Fitting a minibinder to the charged face of an OmpA-like domain

A surface rich in charged side chains is an awkward thing to bind. Water already suits those groups, so a binder that covers them has to offer salt bridges and hydrogen bonds in return, while fitting whatever nonpolar surface lies between them. That was the problem on this OmpA-like domain-containing protein from Comamonadaceae, where the site mixed glutamates, arginines and lysines with a few hydrophobic residues.

The target sequence was: MIYFDYNSSEIKPEGVELIDAHARFLIANKTRQVSLEGHTDERGGREFNLALGQKRAEAVRTRMRLQGVTDIQMEAVSFGKEKPAAAGNDDAAHAQNRRAEINYAR

The starting minibinder, 93 residues long, was: MMSEEERERRREERVNRIFKRALKNPEFRRRFAELSRDDAVDAFRLVRAILQVFIASEDDDEPASPEHAIERLIRQLRRLAEVYRERRRRRRR

Structure prediction before any mutation:
Amino acid sequence: MIYFDYNSSEIKPEGVELIDAHARFLIANKTRQVSLEGHTDERGGREFNLALGQKRAEAVRTRMRLQGVTDIQMEAVSFGKEKPAAAGNDDAAHAQNRRAEINYAR
Amino acid sequence: MMSEEERERRREERVNRIFKRALKNPEFRRRFAELSRDDAVDAFRLVRAILQVFIASEDDDEPASPEHAIERLIRQLRRLAEVYRERRRRRRR
Repeated sequence: MIYFDYNSSEIKPEGVELIDAHARFLIANKTRQVSLEGHTDERGGREFNLALGQKRAEAVRTRMRLQGVTDIQMEAVSFGKEKPAAAGNDDAAHAQNRRAEINYAR
Repeated sequence: MMSEEERERRREERVNRIFKRALKNPEFRRRFAELSRDDAVDAFRLVRAILQVFIASEDDDEPASPEHAIERLIRQLRRLAEVYRERRRRRRR
């Protein structure tokens, strides 16, 4: 998982390393498909959080594309705040929910 | 050199043009109507927000075709419809 700070879609340095590792795998395995799924914590409206989640997923997609992954292997989608990883509204839950998931299709 | 105001205006014009063309697509109309029935969702604002992000993520010199943007939009709406459908099922159980 790639984690973000509040209201940010900027990829952190440790996230860049993880994305690049996945990109190398996808380049070597042209038939594999990945869903890049953006998420937010619960704060804010549905529409705002869907857009923010989409920005997070797009940031990951853009990094993978720069490494040589083609768009036919990737889909960037957002679930906004609709699929939390952690329940609650404390700082720990918020930090776990501010994420982009790299999910492989079968 | 283009100002931030002018870039935003161009993005809004493209969002409007793509949305108008999407309304001619039967699959998009079906997904849009499905989302519009959910009281918790403003489907018009949702579609505009998604399109704005798609366009903001493009290279200024290499914008995607409207057809490509519409295909991505339909896939995004399909995934969201699944989320809302699953949430309704859990509430009924």

The binder met the target with its third and fourth helices. Each variant mutated the baseline, meaning the best binder so far, and was compared with it. All structures and outcomes here were computed predictions, with nothing measured at the bench.

Changing tyrosine 84 to phenylalanine left predicted affinity about the same. On the fourth helix, the tyrosine had rested against target Glu82. The ring still did so without its hydroxyl, and also touched target Arg46, suggesting that the hydroxyl added little.

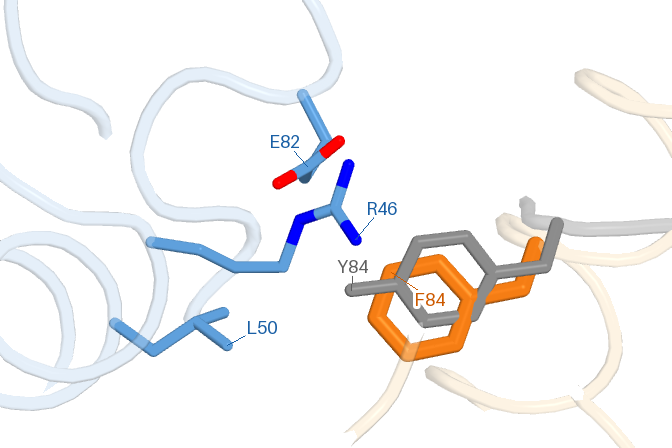
Tyrosine 84 to phenylalanine, with the old side chain in gray, the new one in orange, and target Arg46, Leu50 and Glu82 in blue. Dashes in these pictures mark polar contacts in a single prediction; a bond that most other predictions lack is treated as absent in the text.

Combining serine 57 to alanine with tyrosine 84 to phenylalanine was predicted to be harmless, though no gain. Alanine, on the third helix, lay against target Glu58 just as serine had, so this hydroxyl also looked dispensable. The baseline stayed.

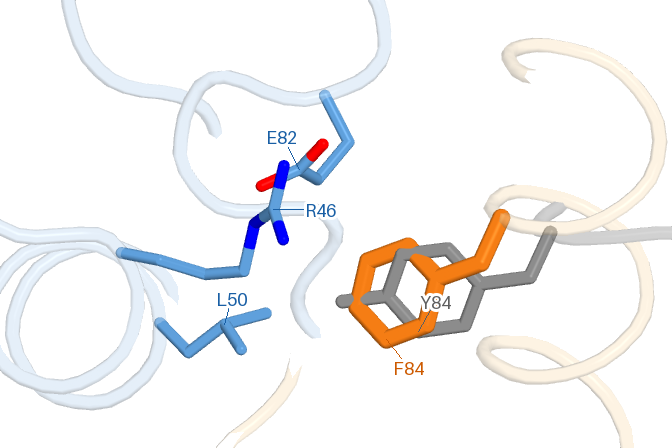
Tyrosine 84 to phenylalanine, beside target Arg46, Leu50 and Glu82.

A variant with aspartate 42 to tyrosine and arginine 79 to glycine ranked worse. The aspartate had sat by target Glu47, while the arginine had hydrogen bonded to target Ser35, paired with Glu37 and lain across Val77 and Phe79. The variant could not be placed reliably. Glycine removes that reach and tends to loosen helices, but either mutation could have been responsible.

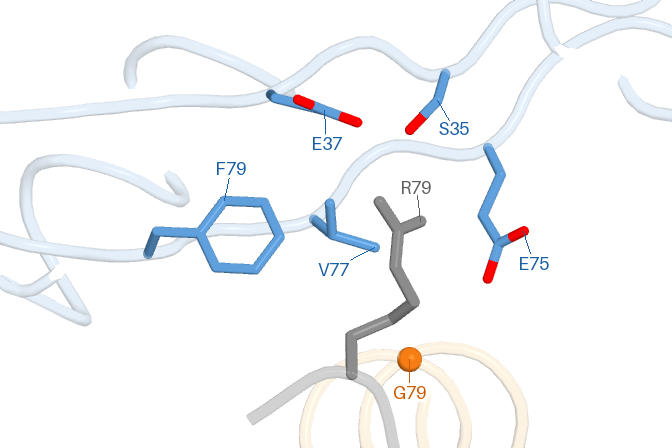
Arginine 79 to glycine, with target Ser35, Glu37, Val77 and Phe79.

Mutating valine 53 to serine made little difference to the ranking. From the third helix, valine had touched target Ala51, Gln54 and Lys55, whereas serine reached only Gln54. A new hydrogen bond from binder Ser57 to target Glu58 may have offset the lost packing.

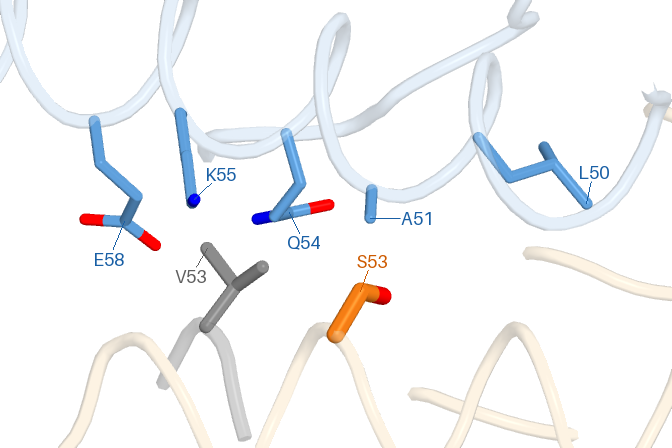
Valine 53 to serine, facing target Ala51, Gln54 and Lys55.

The mutation of glutamine 76 to aspartate was expected to reduce affinity. This fourth-helix glutamine had leaned on Val77 in a target strand and hydrogen bonded to the backbone of neighboring Ser78. No dependable pose emerged, but aspartate is shorter and its charged side chain cannot donate a hydrogen bond, which probably suited the strand poorly.

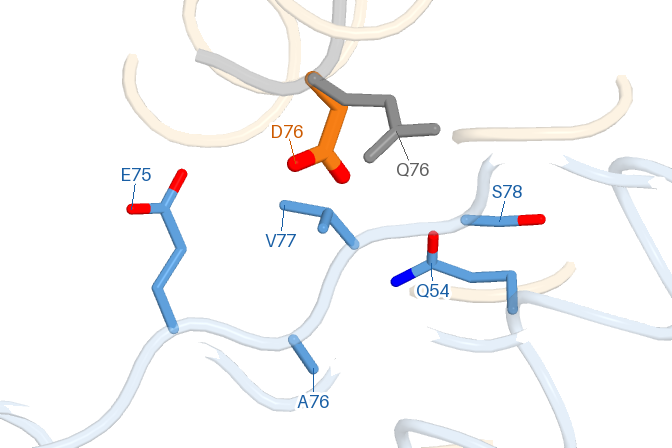
Glutamine 76 to aspartate, laid onto the earlier design's pose near target Gln54, Val77 and Ser78.

Together, arginine 45 to glycine, leucine 46 to isoleucine and arginine 72 to asparagine sharply decreased predicted affinity. In the baseline, the first two had touched target Glu47 and Leu50, respectively, and the third had formed a salt bridge with target Glu58. With both helices altered and the new pose uncertain, the loss could not be assigned to one mutation.

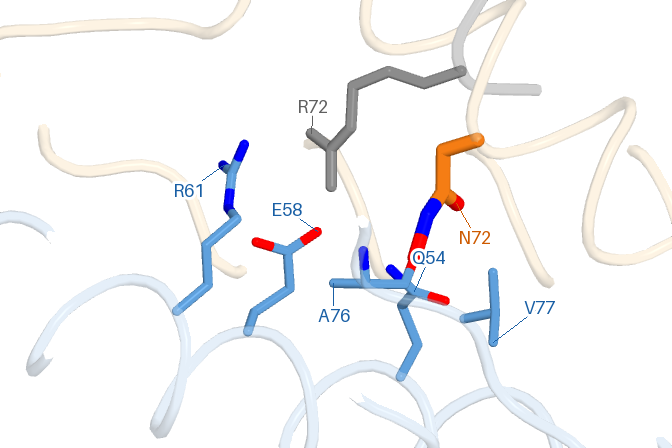
Arginine 72 to asparagine, with target Glu58, Arg61 and Ala76.

Changing arginine 87 to asparagine was predicted to be helpful, and this became the baseline. The fourth-helix arginine had paired with target Glu82 but also sat near the positive charge of target Arg46. Asparagine hydrogen bonded to both the side chain and backbone of that glutamate, plausibly keeping hold of the target loop without the repulsion. Binder Ile50 also settled against target Leu50.

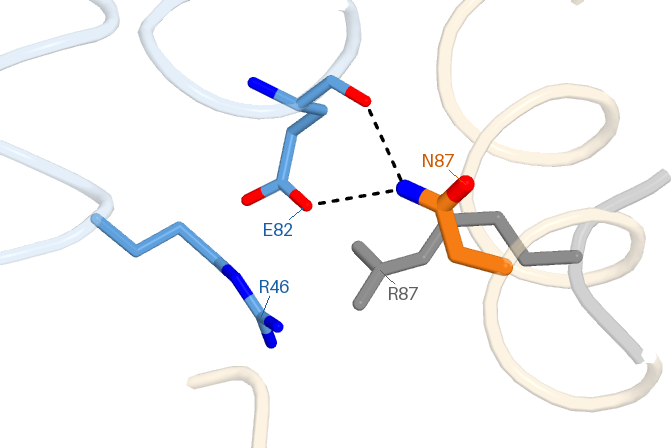
Arginine 87 to asparagine, beside target Arg46 and Glu82.

On this new baseline, glutamine 76 to threonine ranked worse. Threonine only grazed target Val77 and lost the hydrogen bond to the target Ser78 backbone. As with aspartate, the side chain seemed too short to do glutamine's job.

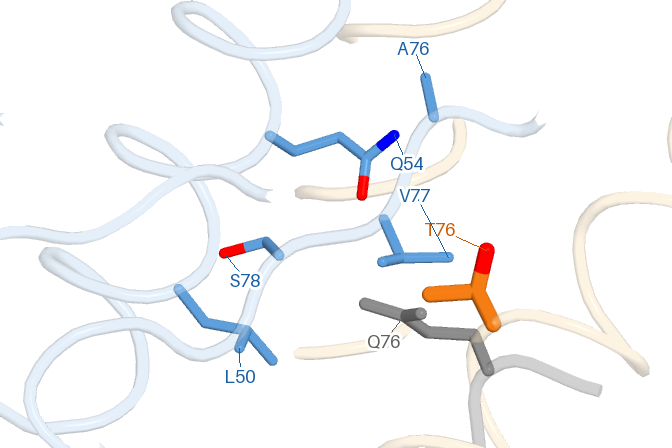
Glutamine 76 to threonine, with target Gln54, Val77 and Ser78.

With tyrosine 84 to isoleucine, predicted affinity held steady. Tyrosine had by now been touching target Arg46 as well as Glu82, and isoleucine kept only the latter. An aromatic ring appeared optional here, though the baseline retained it.

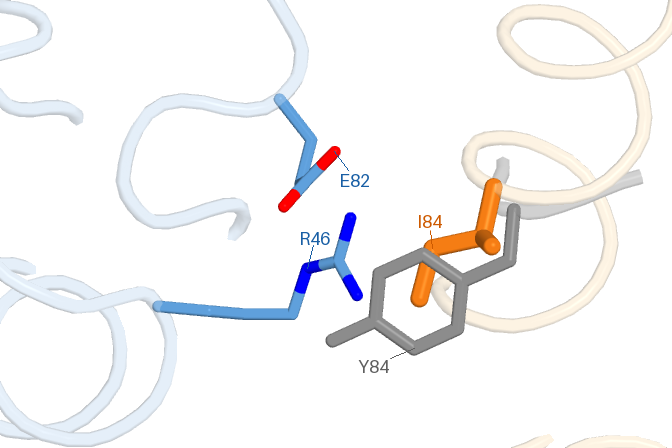
Tyrosine 84 to isoleucine, near target Arg46 and Glu82.

The combination of aspartate 42 to valine, valine 53 to alanine and tyrosine 84 to valine was predicted to be very harmful. It removed a like charge near target Glu47 but shrank side chains that had met the target's helix and loop, and no convincing pose remained. Binder positions 53 and 84 had each tolerated other substitutions, so the cause may have been position 42 or the accumulated changes.

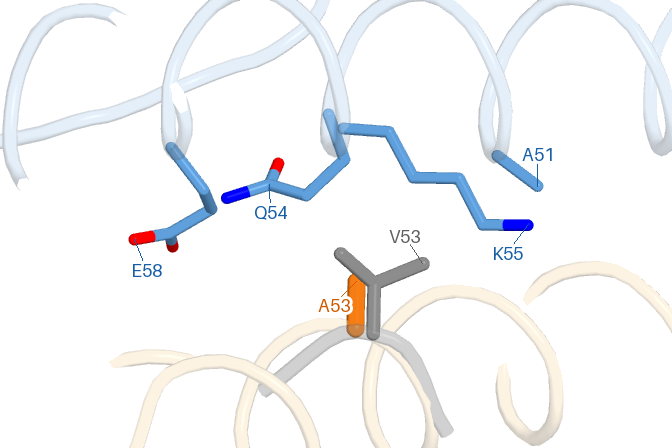
Valine 53 to alanine, facing target Ala51, Gln54 and Lys55.

Pairing phenylalanine 54 to methionine with alanine 64 to arginine greatly increased predicted affinity, and both entered the baseline. Phenylalanine had pressed against target Gln54, whereas methionine only brushed it and Glu58. In a binder loop, the alanine had lacked a steady partner, but arginine reached target Asp71 and formed a salt bridge. Binder Arg45 also paired with target Glu47. The added charge pairs offered a tempting explanation, although neither mutation was tested alone.

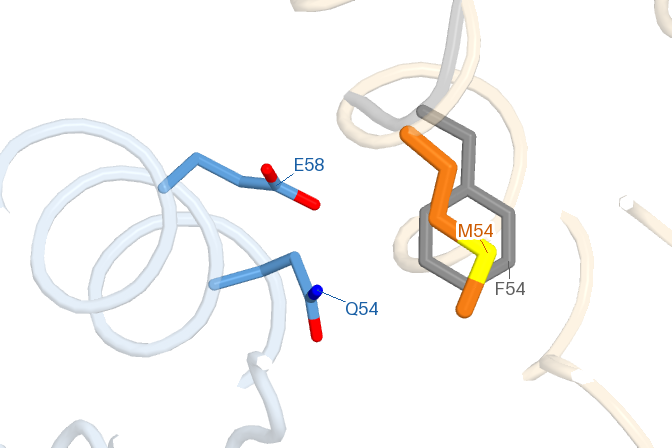
Phenylalanine 54 to methionine, with target Gln54 and Glu58.

Taking valine 83 to phenylalanine made the design rank far worse. From the fourth helix, valine had nestled among target Phe79, Glu82 and Lys83. The larger ring lost touch with target Phe79, and binder Asn87 lost its bond to the target Glu82 backbone. The extra bulk probably kept the helix from seating against this loop.

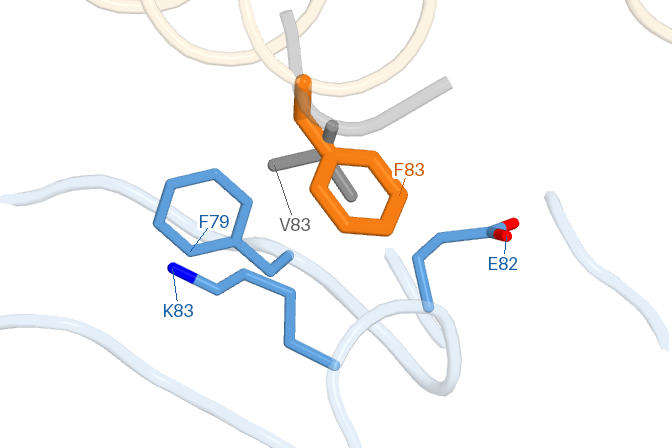
Valine 83 to phenylalanine, among target Phe79, Glu82 and Lys83.

Mutating isoleucine 50 to methionine was expected to reduce affinity. Both side chains reached target Leu50 from the third helix, so that contact did not explain the result. Nearby, binder Arg45 lost its salt bridge and binder Leu46 slipped off target Arg46 and Glu47, hinting at a shift of the helix.

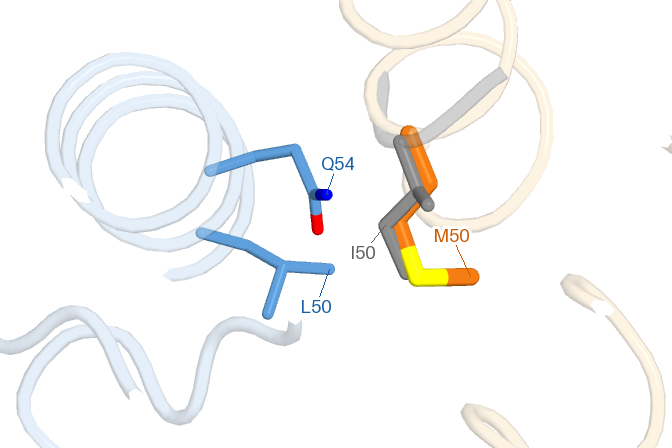
Isoleucine 50 to methionine, beside target Leu50 and Gln54.

A change from arginine 64 to tyrosine ranked about level, so arginine stayed. The loop residue traded its salt bridge with target Asp71 for a hydrogen bond to target Arg61. Either the new bond compensated, or that bridge had mattered less than it first appeared.

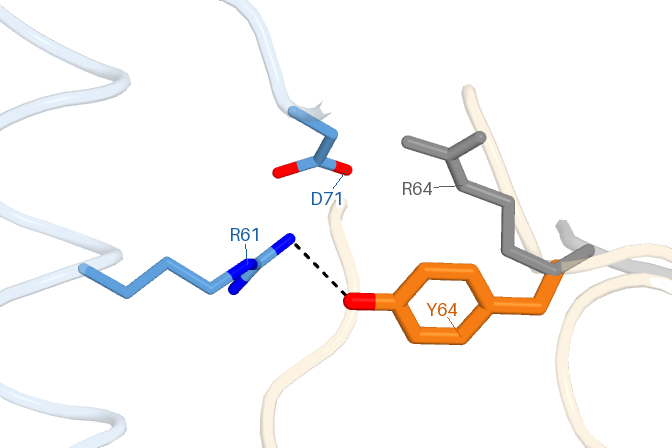
Arginine 64 to tyrosine, with target Arg61 and Asp71.

When alanine 49 to aspartate, arginine 64 to threonine and arginine 75 to alanine came together, predicted affinity fell steeply. The arginines' salt bridges to target Asp71 and Glu75 disappeared. Aspartate also put a negative charge where alanine had skimmed target Glu47. Poorer charge matching was a likely cause, though the individual shares were unknown.

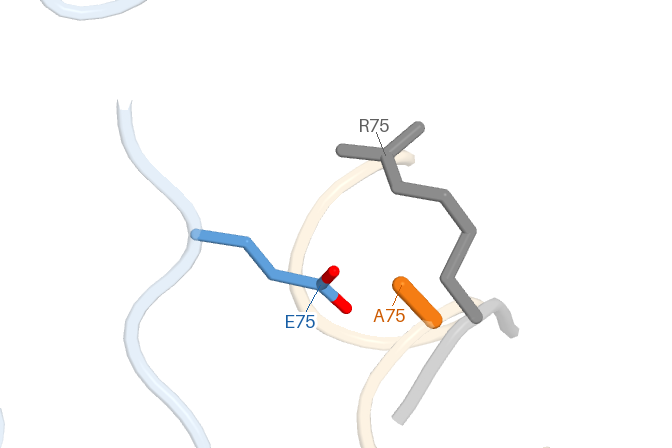
Arginine 75 to alanine, opposite target Glu75.

A variant carrying arginine 79 to lysine, leucine 80 to glutamine and asparagine 87 to glutamate ranked far worse. Lysine touched target Val77 and Phe79 but lacked arginine's bonds to target Ser35 and Glu37. Glutamine set a polar side chain against target Leu50, where leucine had offered a hydrophobic match. Glutamate gained a salt bridge to target Arg46, but replaced the hydrogen bonds to target Glu82 with a like charge. Any of these could have contributed.

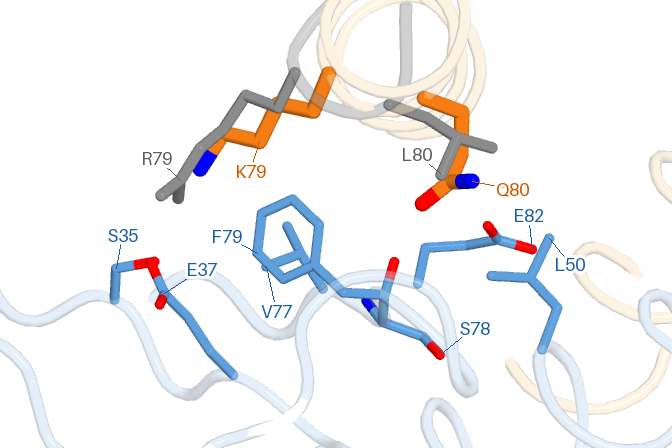
Arginine 79 to lysine and leucine 80 to glutamine, with target Ser35, Glu37, Leu50 and Phe79.

The set of aspartate 42 to glutamate, serine 57 to alanine and histidine 68 to tyrosine was expected to enhance affinity, and all three were carried forward. Aspartate had sat near the negative target Glu47, while the longer glutamate paired with target Arg46. Alanine kept serine's contact with target Glu58. On the fourth helix, tyrosine hydrogen bonded to target Arg61, where histidine had found no lasting partner. The new polar contacts plausibly helped, but no variant separated their effects.

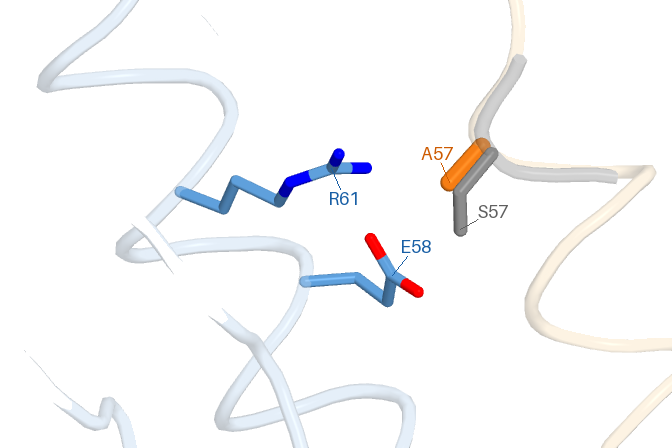
Serine 57 to alanine, near target Glu58 and Arg61.

Arginine 79 to valine, together with tyrosine 84 to phenylalanine, was predicted to be strongly harmful. Valine still met target Phe79 but could not bond to target Ser35 or Glu37. The new phenylalanine left target Glu82 and only brushed Arg46. Since it had been tolerated on an earlier baseline, suspicion fell mainly on losing the arginine.

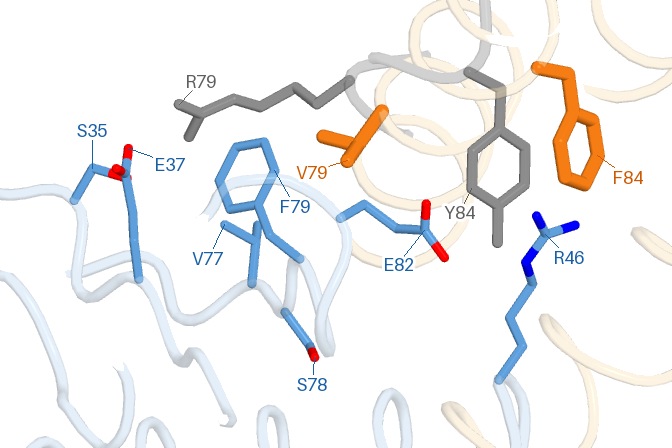
Arginine 79 to valine and tyrosine 84 to phenylalanine, with target Ser35, Glu37, Arg46, Phe79 and Glu82.

Changing leucine 46 to serine decreased predicted affinity. The third-helix leucine had spanned target Arg46, Glu47 and Leu50, while serine touched only Leu50, and binder Glu42 lost its salt bridge. A small polar group apparently could not replace that broad nonpolar surface.

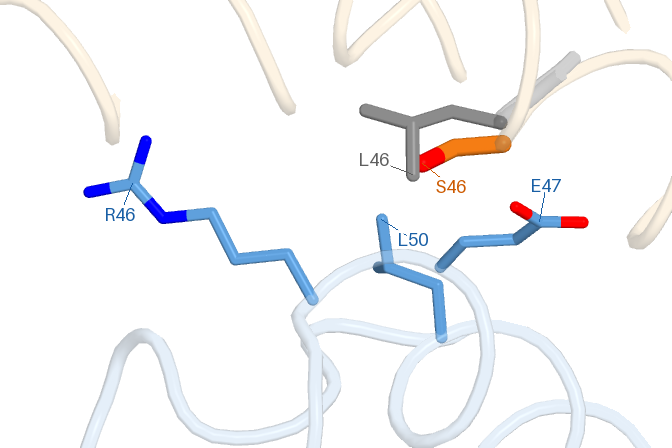
Leucine 46 to serine, facing target Arg46, Glu47 and Leu50.

The best design overall ranked far better than the start and had a confidently predicted interface. It carried aspartate 42 to glutamate, phenylalanine 54 to methionine, serine 57 to alanine, alanine 64 to arginine, histidine 68 to tyrosine and arginine 87 to asparagine.

Its sequence was: MMSEEERERRREERVNRIFKRALKNPEFRRRFAELSRDDAVEAFRLVRAILQVMIAAEDDDEPRSPEYAIERLIRQLRRLAEVYRENRRRRRR

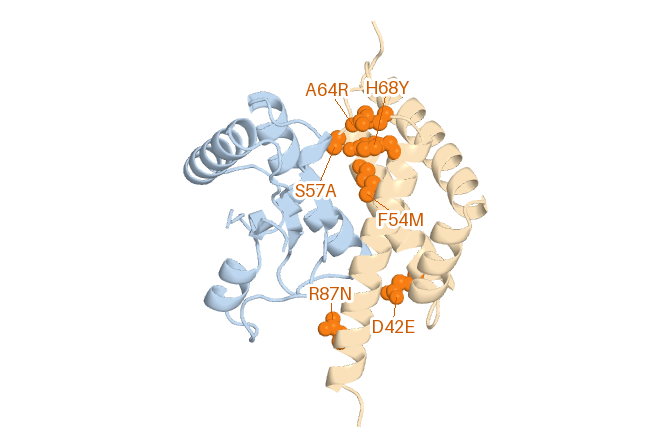
The final complex, with the target in pale blue, the binder in pale orange and side chains that differ from the start as orange spheres.

The predictions favored a closely fitted nonpolar center, with binder Leu46, Ile50 and Leu80 around target Leu50, and a compact Val83 against the target's Phe79 loop. Along the target strands they favored long polar side chains: binder Gln76 to reach the backbone, and Arg79, whose partners varied and whose replacements all came with other mutations. At binder position 87, a neutral hydrogen bonding group suited the space between opposite target charges.

Around that center, the preferred design matched binder Glu42 with target Arg46, binder Tyr68 with target Arg61, and binder Arg64, Arg72 and Arg75 with target acids, though the support came from combined mutations, as it did for binder Met54. Binder positions 53, 57, 64 and 84 allowed some variation. The predictions argued against shortening the binder's Gln76, shrinking its Leu46, swapping its Ile50 for methionine, putting a bulky ring at position 83, or stripping several arginines at once.